The target is a bacterial AdoMet activation domain-containing protein.

Target sequence: MDHLMREAVRYLGYGKHAVDDQTLRLIADSFQSLQSVSSRKSVYRIFDLEQADGEYIRFGSLTVRSENLGKNLRGCDKIVLFGATLGIGVDQLLSRTSKTDMAKTVVLQACAAAFLEEYCDECQDRIQAEVETGGRYLRPRFSPGYGDFSIECQKELVRMLDCAKSIGLTLTESCMMVPSKSVTAVIGAGRAAVKCHRQGCDSCEKIDCIYRRKRDTAL

Starting minibinder sequence: MKPVKLTDEEKRRLLNFPYGIVPLRVGDHDANSALVFHDKKTGKFYYWRPGEWYEIPAEEVLKRR

Predicted starting complex, target first:
Amino acid sequence: MDHLMREAVRYLGYGKHAVDDQTLRLIADSFQSLQSVSSRKSVYRIFDLEQADGEYIRFGSLTVRSENLGKNLRGCDKIVLFGATLGIGVDQLLSRTSKTDMAKTVVLQACAAAFLEEYCDECQDRIQAEVETGGRYLRPRFSPGYGDFSIECQKELVRMLDCAKSIGLTLTESCMMVPSKSVTAVIGAGRAAVKCHRQGCDSCEKIDCIYRRKRDTAL
Amino acid sequence: MKPVKLTDEEKRRLLNFPYGIVPLRVGDHDANSALVFHDKKTGKFYYWRPGEWYEIPAEEVLKRR
């Protein structure tokens, strides 16, 4: 079972329980549908990062007070602002499916989350290759709305990235992203490499790792 | 944890408002991430395991974000 399939099954809450063949076929069909309607786009910008004794974090036009983000960014002198989307076609597929097939819609939601996360990982790998030429290594993505990193910062991230023009990503008055299957995040870059297993946090023994579980995407 | 019966209207409200992927340790389910839905009309949270809906206490969802 490939990585996308495993992640979709995990998001559907199966845990250790066996997954029936009907659900596996629905998941496979859902990924095919998502691939056919997606218009994946991303944008990033790199800024100098300033930190003052863990109180304030400054980059671009933002000044942020976040203990959780400060720990994630420790040892970084650059920060990558990142935006990505699967496009409005995914929203349209979800909307029309939700009118006729509840079970398929739930599975599509789980698959879309996995598909978006995989796309973001691919984008980050390309950014890593770029910054590595300057001797820098990326930290895990950290999005507004997680931990004590205020969701209010999302507005300025979208503005600094020019997401509307670049990738068609906008915000509602309540800071919800349109298209819905989208990400904004910051990614610290520093000269010290972060030692993580390729297999992710599931195989890692560091329970208190400041980088643990940053791969999950909010919907 | 016991499954809940939702009306068609309740289900339609949930399908348009996924809350996100939340690490959960609910009942006999693993402490893995799960897709959670939020009914904005009632304030209640749910997850779906094919065939059944389950309500999650809001405290459990918000504590794990």

All structures and binding changes here are computational predictions, not experimental observations.

The first candidate, D28E/F37Q, is predicted to impair binding. In the starting binder, D28 only grazes target H17, while F37 rests against target V106 and Q109. The candidate cannot be placed reliably on the target, so its contacts are unknown. Trading an aromatic ring for a polar amide beside a valine is a plausible cost.

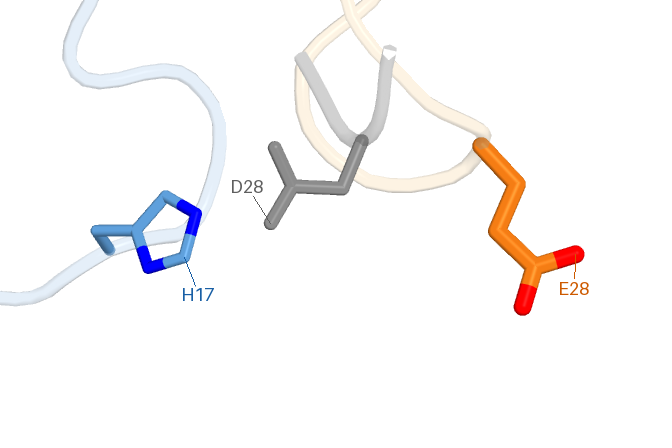
D28E near target H17, overlaid on the earlier pose, with the old side chain gray, the new one orange and the target blue. Dashes in these pictures mark polar contacts in a single prediction; the text counts only contacts that most of the models share.

L35W/R49E is also disfavored by the calculation. Binder L35 sits against target Y11, Q109 and A110 and shares a backbone hydrogen bond with Y11, while binder R49 hydrogen-bonds to target H17. Again, no dependable pose emerges. Tryptophan may be too large for the leucine's space, though the charge reversal could also contribute.

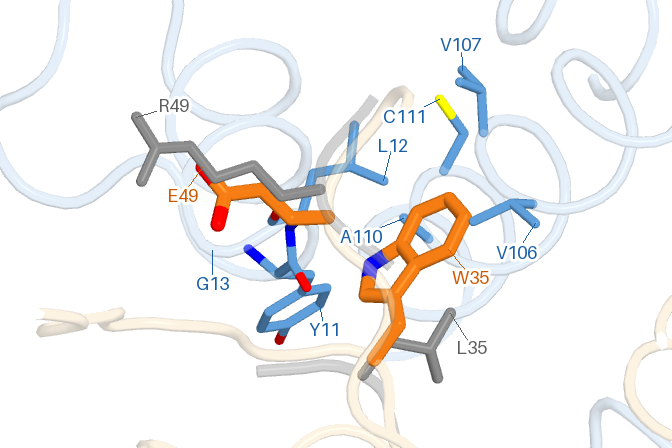
L35W/R49E overlaid on the earlier pose, with target residues including Y11, L12, V106 and A110.

With A34Y/P50K, predicted binding is greatly improved. Binder A34 only brushes target R10 and Y11, whereas the tyrosine lies against target G13. Binder K50 keeps the proline's contact with target Y14 and adds a backbone hydrogen bond to target L12. Proline lacks a backbone NH and restricts the chain, so replacing it may let this loop pair with the target, although neither swap is tested alone.

Nearby, binder I21 reaches target R215, binder R49 settles against target G13, and the hydrogen bond from binder S33 to target R10 gives way to one from binder N32 to that arginine's backbone. This candidate becomes the parent sequence, on which further swaps are made.

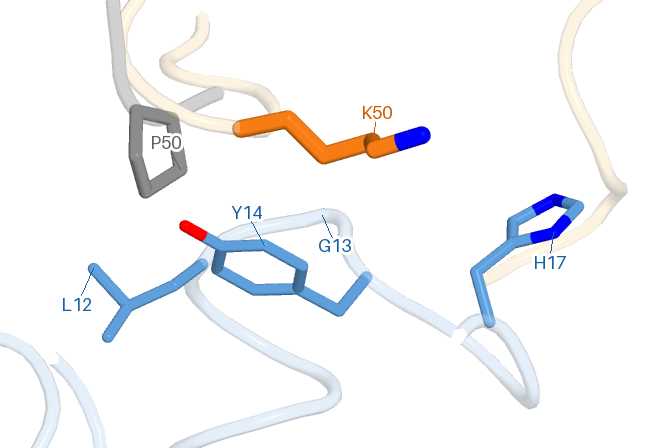
P50K beside target L12, G13, Y14 and H17, with the old binder overlaid on the new pose.

The calculation strongly disfavors R49D/K50V. Both new residues keep the existing contacts with target L12, G13 and Y14. The losses lie elsewhere: binder N32 and R65 lose their hydrogen bonds to the backbones of target R10 and G145, and binder L35 stops packing against target Y11. The more negative charge or the branched valine may disturb the fit indirectly.

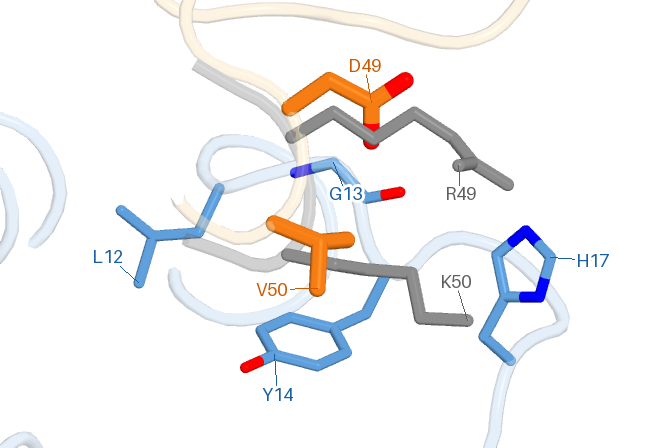
R49D/K50V with target L12, G13, Y14 and H17.

I21Y/R64A is predicted to impair binding severely. Binder I21 fits among target Y11, A113 and R215, and tyrosine keeps Y11 and R215 but misses A113. Shortening binder R64 removes its contact with target I207. The backbone bond between binder L35 and target Y11 also disappears, perhaps because the larger ring crowds the neighboring strand.

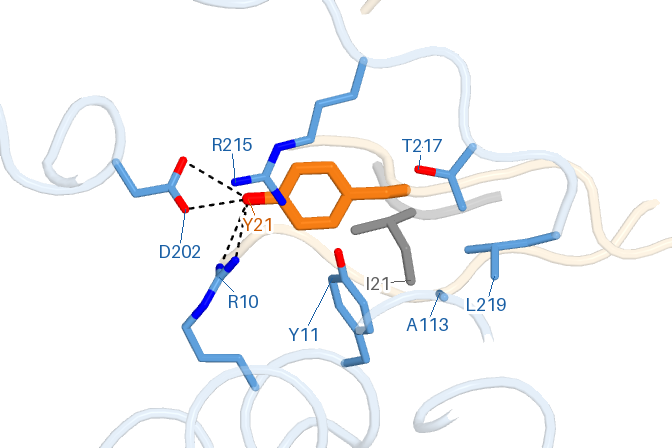
I21Y among target residues including Y11, A113 and R215.

Predicted binding is sharply reduced by K11H/N32Y. Binder H11 still meets target M102, as the lysine does, but binder Y32 gives up the hydrogen bond to target R10's backbone for a glancing touch on target L219. The binder shifts, and its I21 and L35 lose packing against target R215 and Y11, respectively. This makes position 32 the likelier source of trouble.

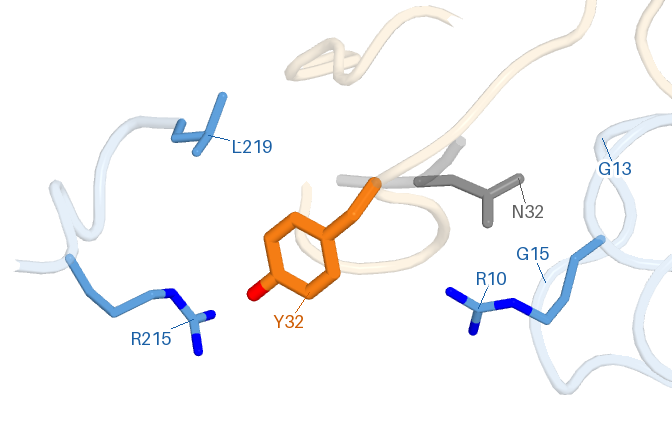
N32Y with target residues including R10, R215 and L219.

For L15T/R49H, predicted binding is reduced. Binder L15, on the first helix, leans on target M102 and T105 and hydrogen-bonds through its backbone to target Q109. Threonine makes no lasting contact there. Binder H49 stays against target G13 and adds a hydrogen bond to its backbone, which apparently does not make up for the missing leucine.

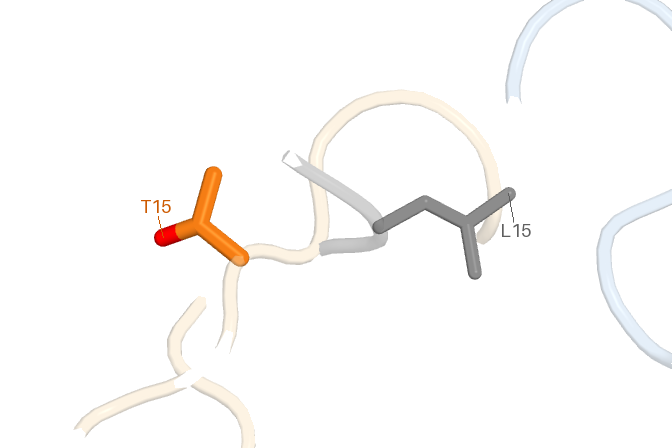
L15T with the old binder overlaid on the new pose and no target residue near enough to draw.

I21R/S33P is heavily disfavored by the calculation. Binder R21 gains a hydrogen bond to target Y11 and a salt bridge with target E117, but leaves target A113 and R215. Binder P33, like the serine, touches target Y11. The pose shifts, separating binder N32 from target R10 and binder F37 from target V106. The new salt bridge may come at the expense of the wider fit.

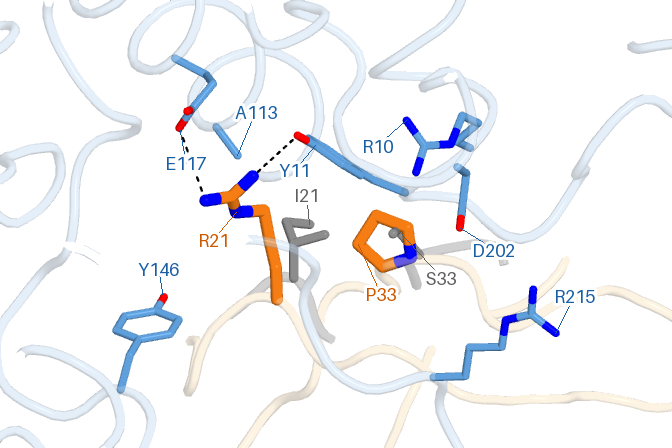
I21R/S33P with target residues including Y11, A113, E117 and R215.

The candidate I21V/K40Y is predicted to impair binding markedly. Valine, just one carbon smaller than isoleucine, holds on to target Y11 but no longer reaches A113 or R215. Binder K40 only skims target M176, and its replacement finds no steady partner. The backbone bond from binder K50 to target L12 is lost too. Tyrosine, arginine and valine all miss target A113, suggesting a site shaped for isoleucine, though each comes with a second swap.

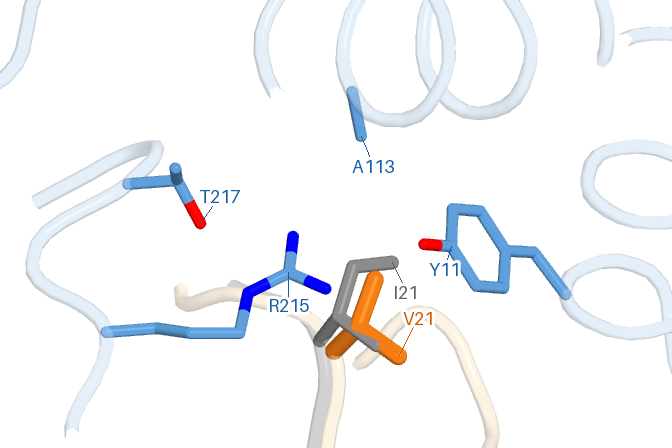
I21V with target Y11, A113, R215 and T217.

With N16I/Y34F, predicted binding is much reduced. In the parent sequence, binder N16 hardly meets target S98, and binder Y34 lies against target G13. The candidate has no trustworthy pose, and those contacts do not explain so large an effect from losing a hydroxyl and changing a peripheral helix residue.

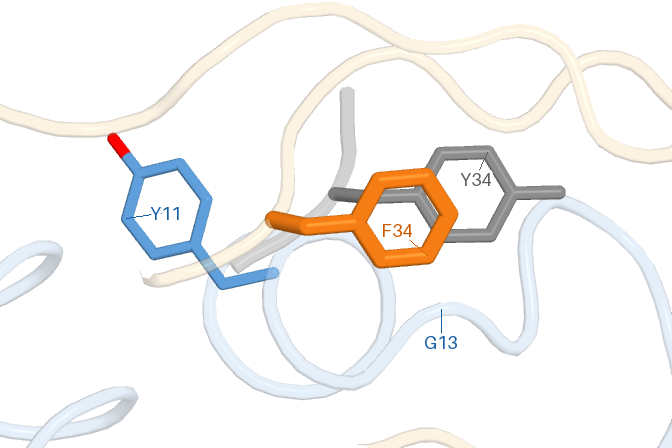
Y34F with target Y11 and G13.

S33P/R64Y is predicted to improve binding. Where binder S33 packs only against target Y11, proline now nestles among target R10, Y11, D202 and R215 and forms a backbone hydrogen bond with Y11. Binder Y64 keeps the arginine's contact with target I207, and binder F17 picks up target M176.

The same proline appears in the disfavored I21R/S33P, without this broader packing. Its fit may therefore depend on keeping binder I21, although R64Y could also account for the gain. Both swaps join the parent sequence.

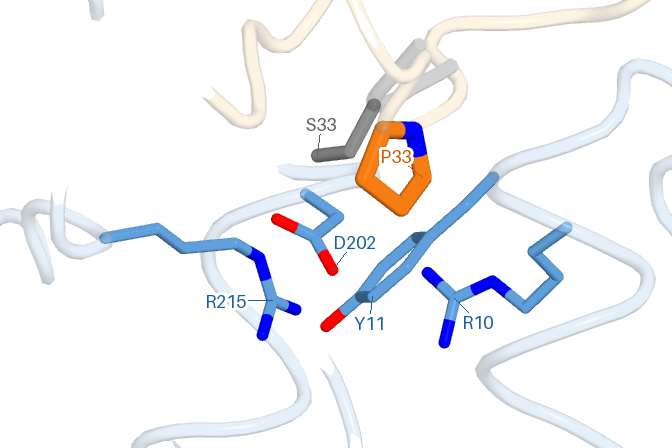
S33P with target R10, Y11, D202 and R215.

The calculation strongly disfavors P33N/W48Y. Binder N33 hydrogen-bonds to both the side chain and backbone of target D202, but loses the proline's packing against target R10 and R215. Binder W48 spans target L12, M102, A103 and V106, while tyrosine reaches only L12 and V106. The added hydrogen bonds seem a poor exchange for the lost packing.

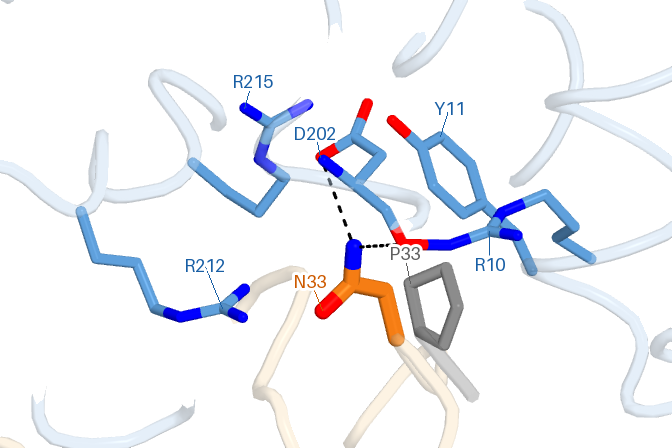
P33N with target R10, Y11, D202, R212 and R215.

L15I/K50R leaves predicted binding greatly reduced. Binder R50 preserves the lysine's contacts and adds target G13 and H17, including a hydrogen bond to the histidine. However, the binder adopts a different pose, and its I15 loses the leucine's hold on target M102, T105 and Q109. Isoleucine and threonine both branch next to the backbone, a shape that may suit this helical position poorly.

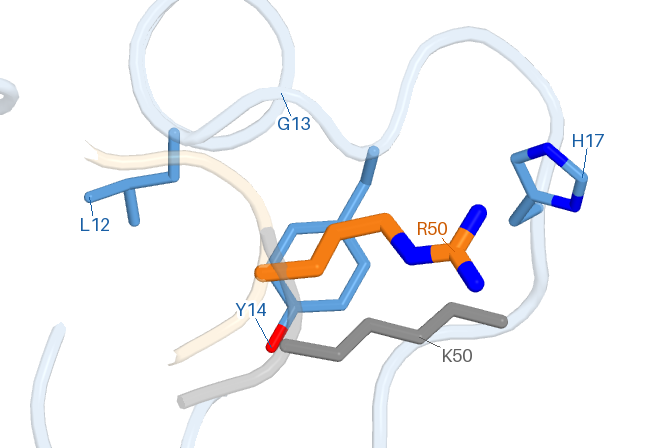
K50R with target L12, G13, Y14 and H17.

W48F/W53S is predicted to impair binding substantially. Together, these binder tryptophans cover target L12, M102, A103 and V106 from neighboring strands. Phenylalanine retains only V106, and serine makes no consistent contact. Binder L35 and F37 also lose packing against target Y11 and V106, respectively. The smaller side chains probably leave too much of this hydrophobic patch uncovered.

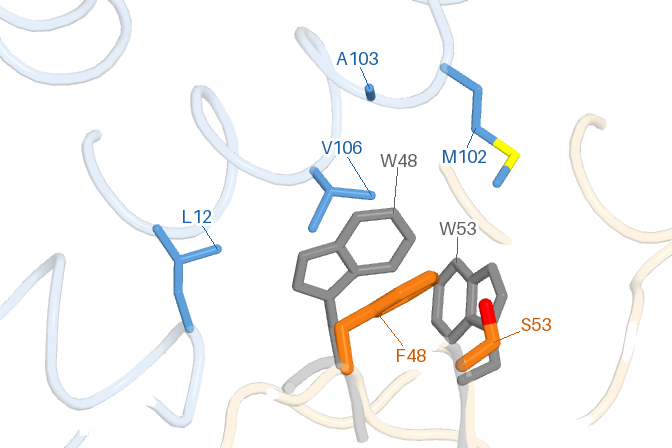
W48F/W53S with target L12, M102, A103 and V106.

Predicted binding is steeply reduced with K50E/R65Q. Binder E50 still touches target Y14, but loses the backbone bond to target L12 and sits near target D20, where like charges probably repel. Binder R65 pairs with the backbone of target G147 and rests on target L219, whereas glutamine merely grazes G147. The pose shifts, and binder N32 loses its bond to target R10.

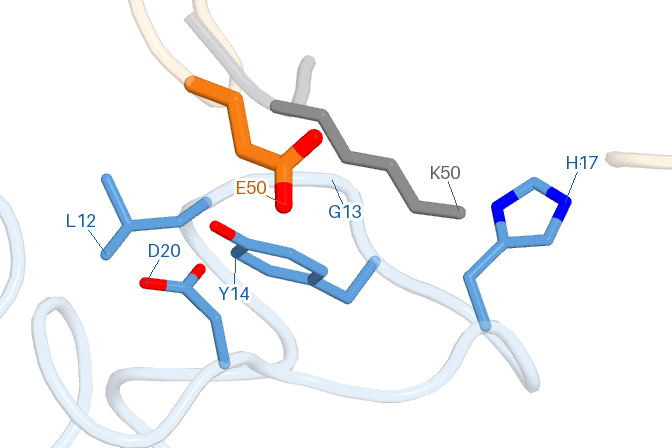
K50E with target residues including L12, Y14 and D20.

The best design overall carries S33P/A34Y/P50K/R64Y. Its predicted binding is greatly improved over the start, and its interface is modelled with confidence.

Final sequence: MKPVKLTDEEKRRLLNFPYGIVPLRVGDHDANPYLVFHDKKTGKFYYWRKGEWYEIPAEEVLKYR

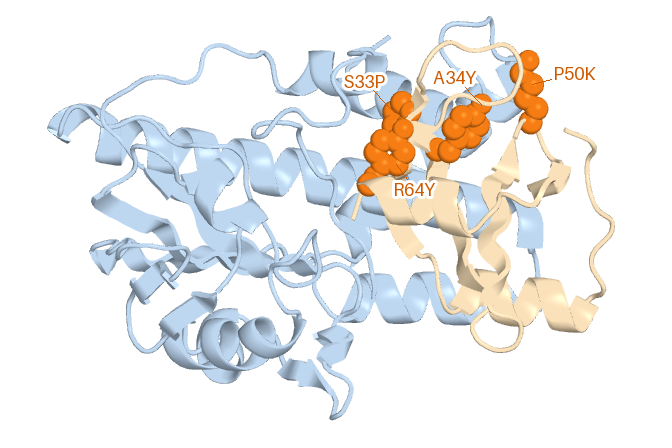
The final complex, with the target pale blue, the binder pale orange and side chains that differ from the start as orange spheres.

Because every candidate pairs two swaps, preferences at single positions remain inferences. The predictions favor broad hydrophobic coverage of the target helix from M102 to A113, supplied by binder leucines at 15 and 35, isoleucine at 21, phenylalanine at 37 and tryptophans at 48 and 53. They also favor close pairing with the target's R10 to Y14 stretch. There, binder N32, P33, L35 and K50 hydrogen-bond to the target backbone, and binder Y34 lays an aromatic side chain against target G13. At the binder's tail, the favored design has tyrosine at 64 against target I207 and arginine at 65 beside target G147 and L219.

The predictions argue against shrinking the binder's tryptophans, branching next to the backbone at 15, resizing 21, adding bulky rings at 32 or 35, or placing acidic residues at 49 or 50. On this target, they favor keeping snug packing and backbone pairing over trading either for a new side-chain hydrogen bond or salt bridge.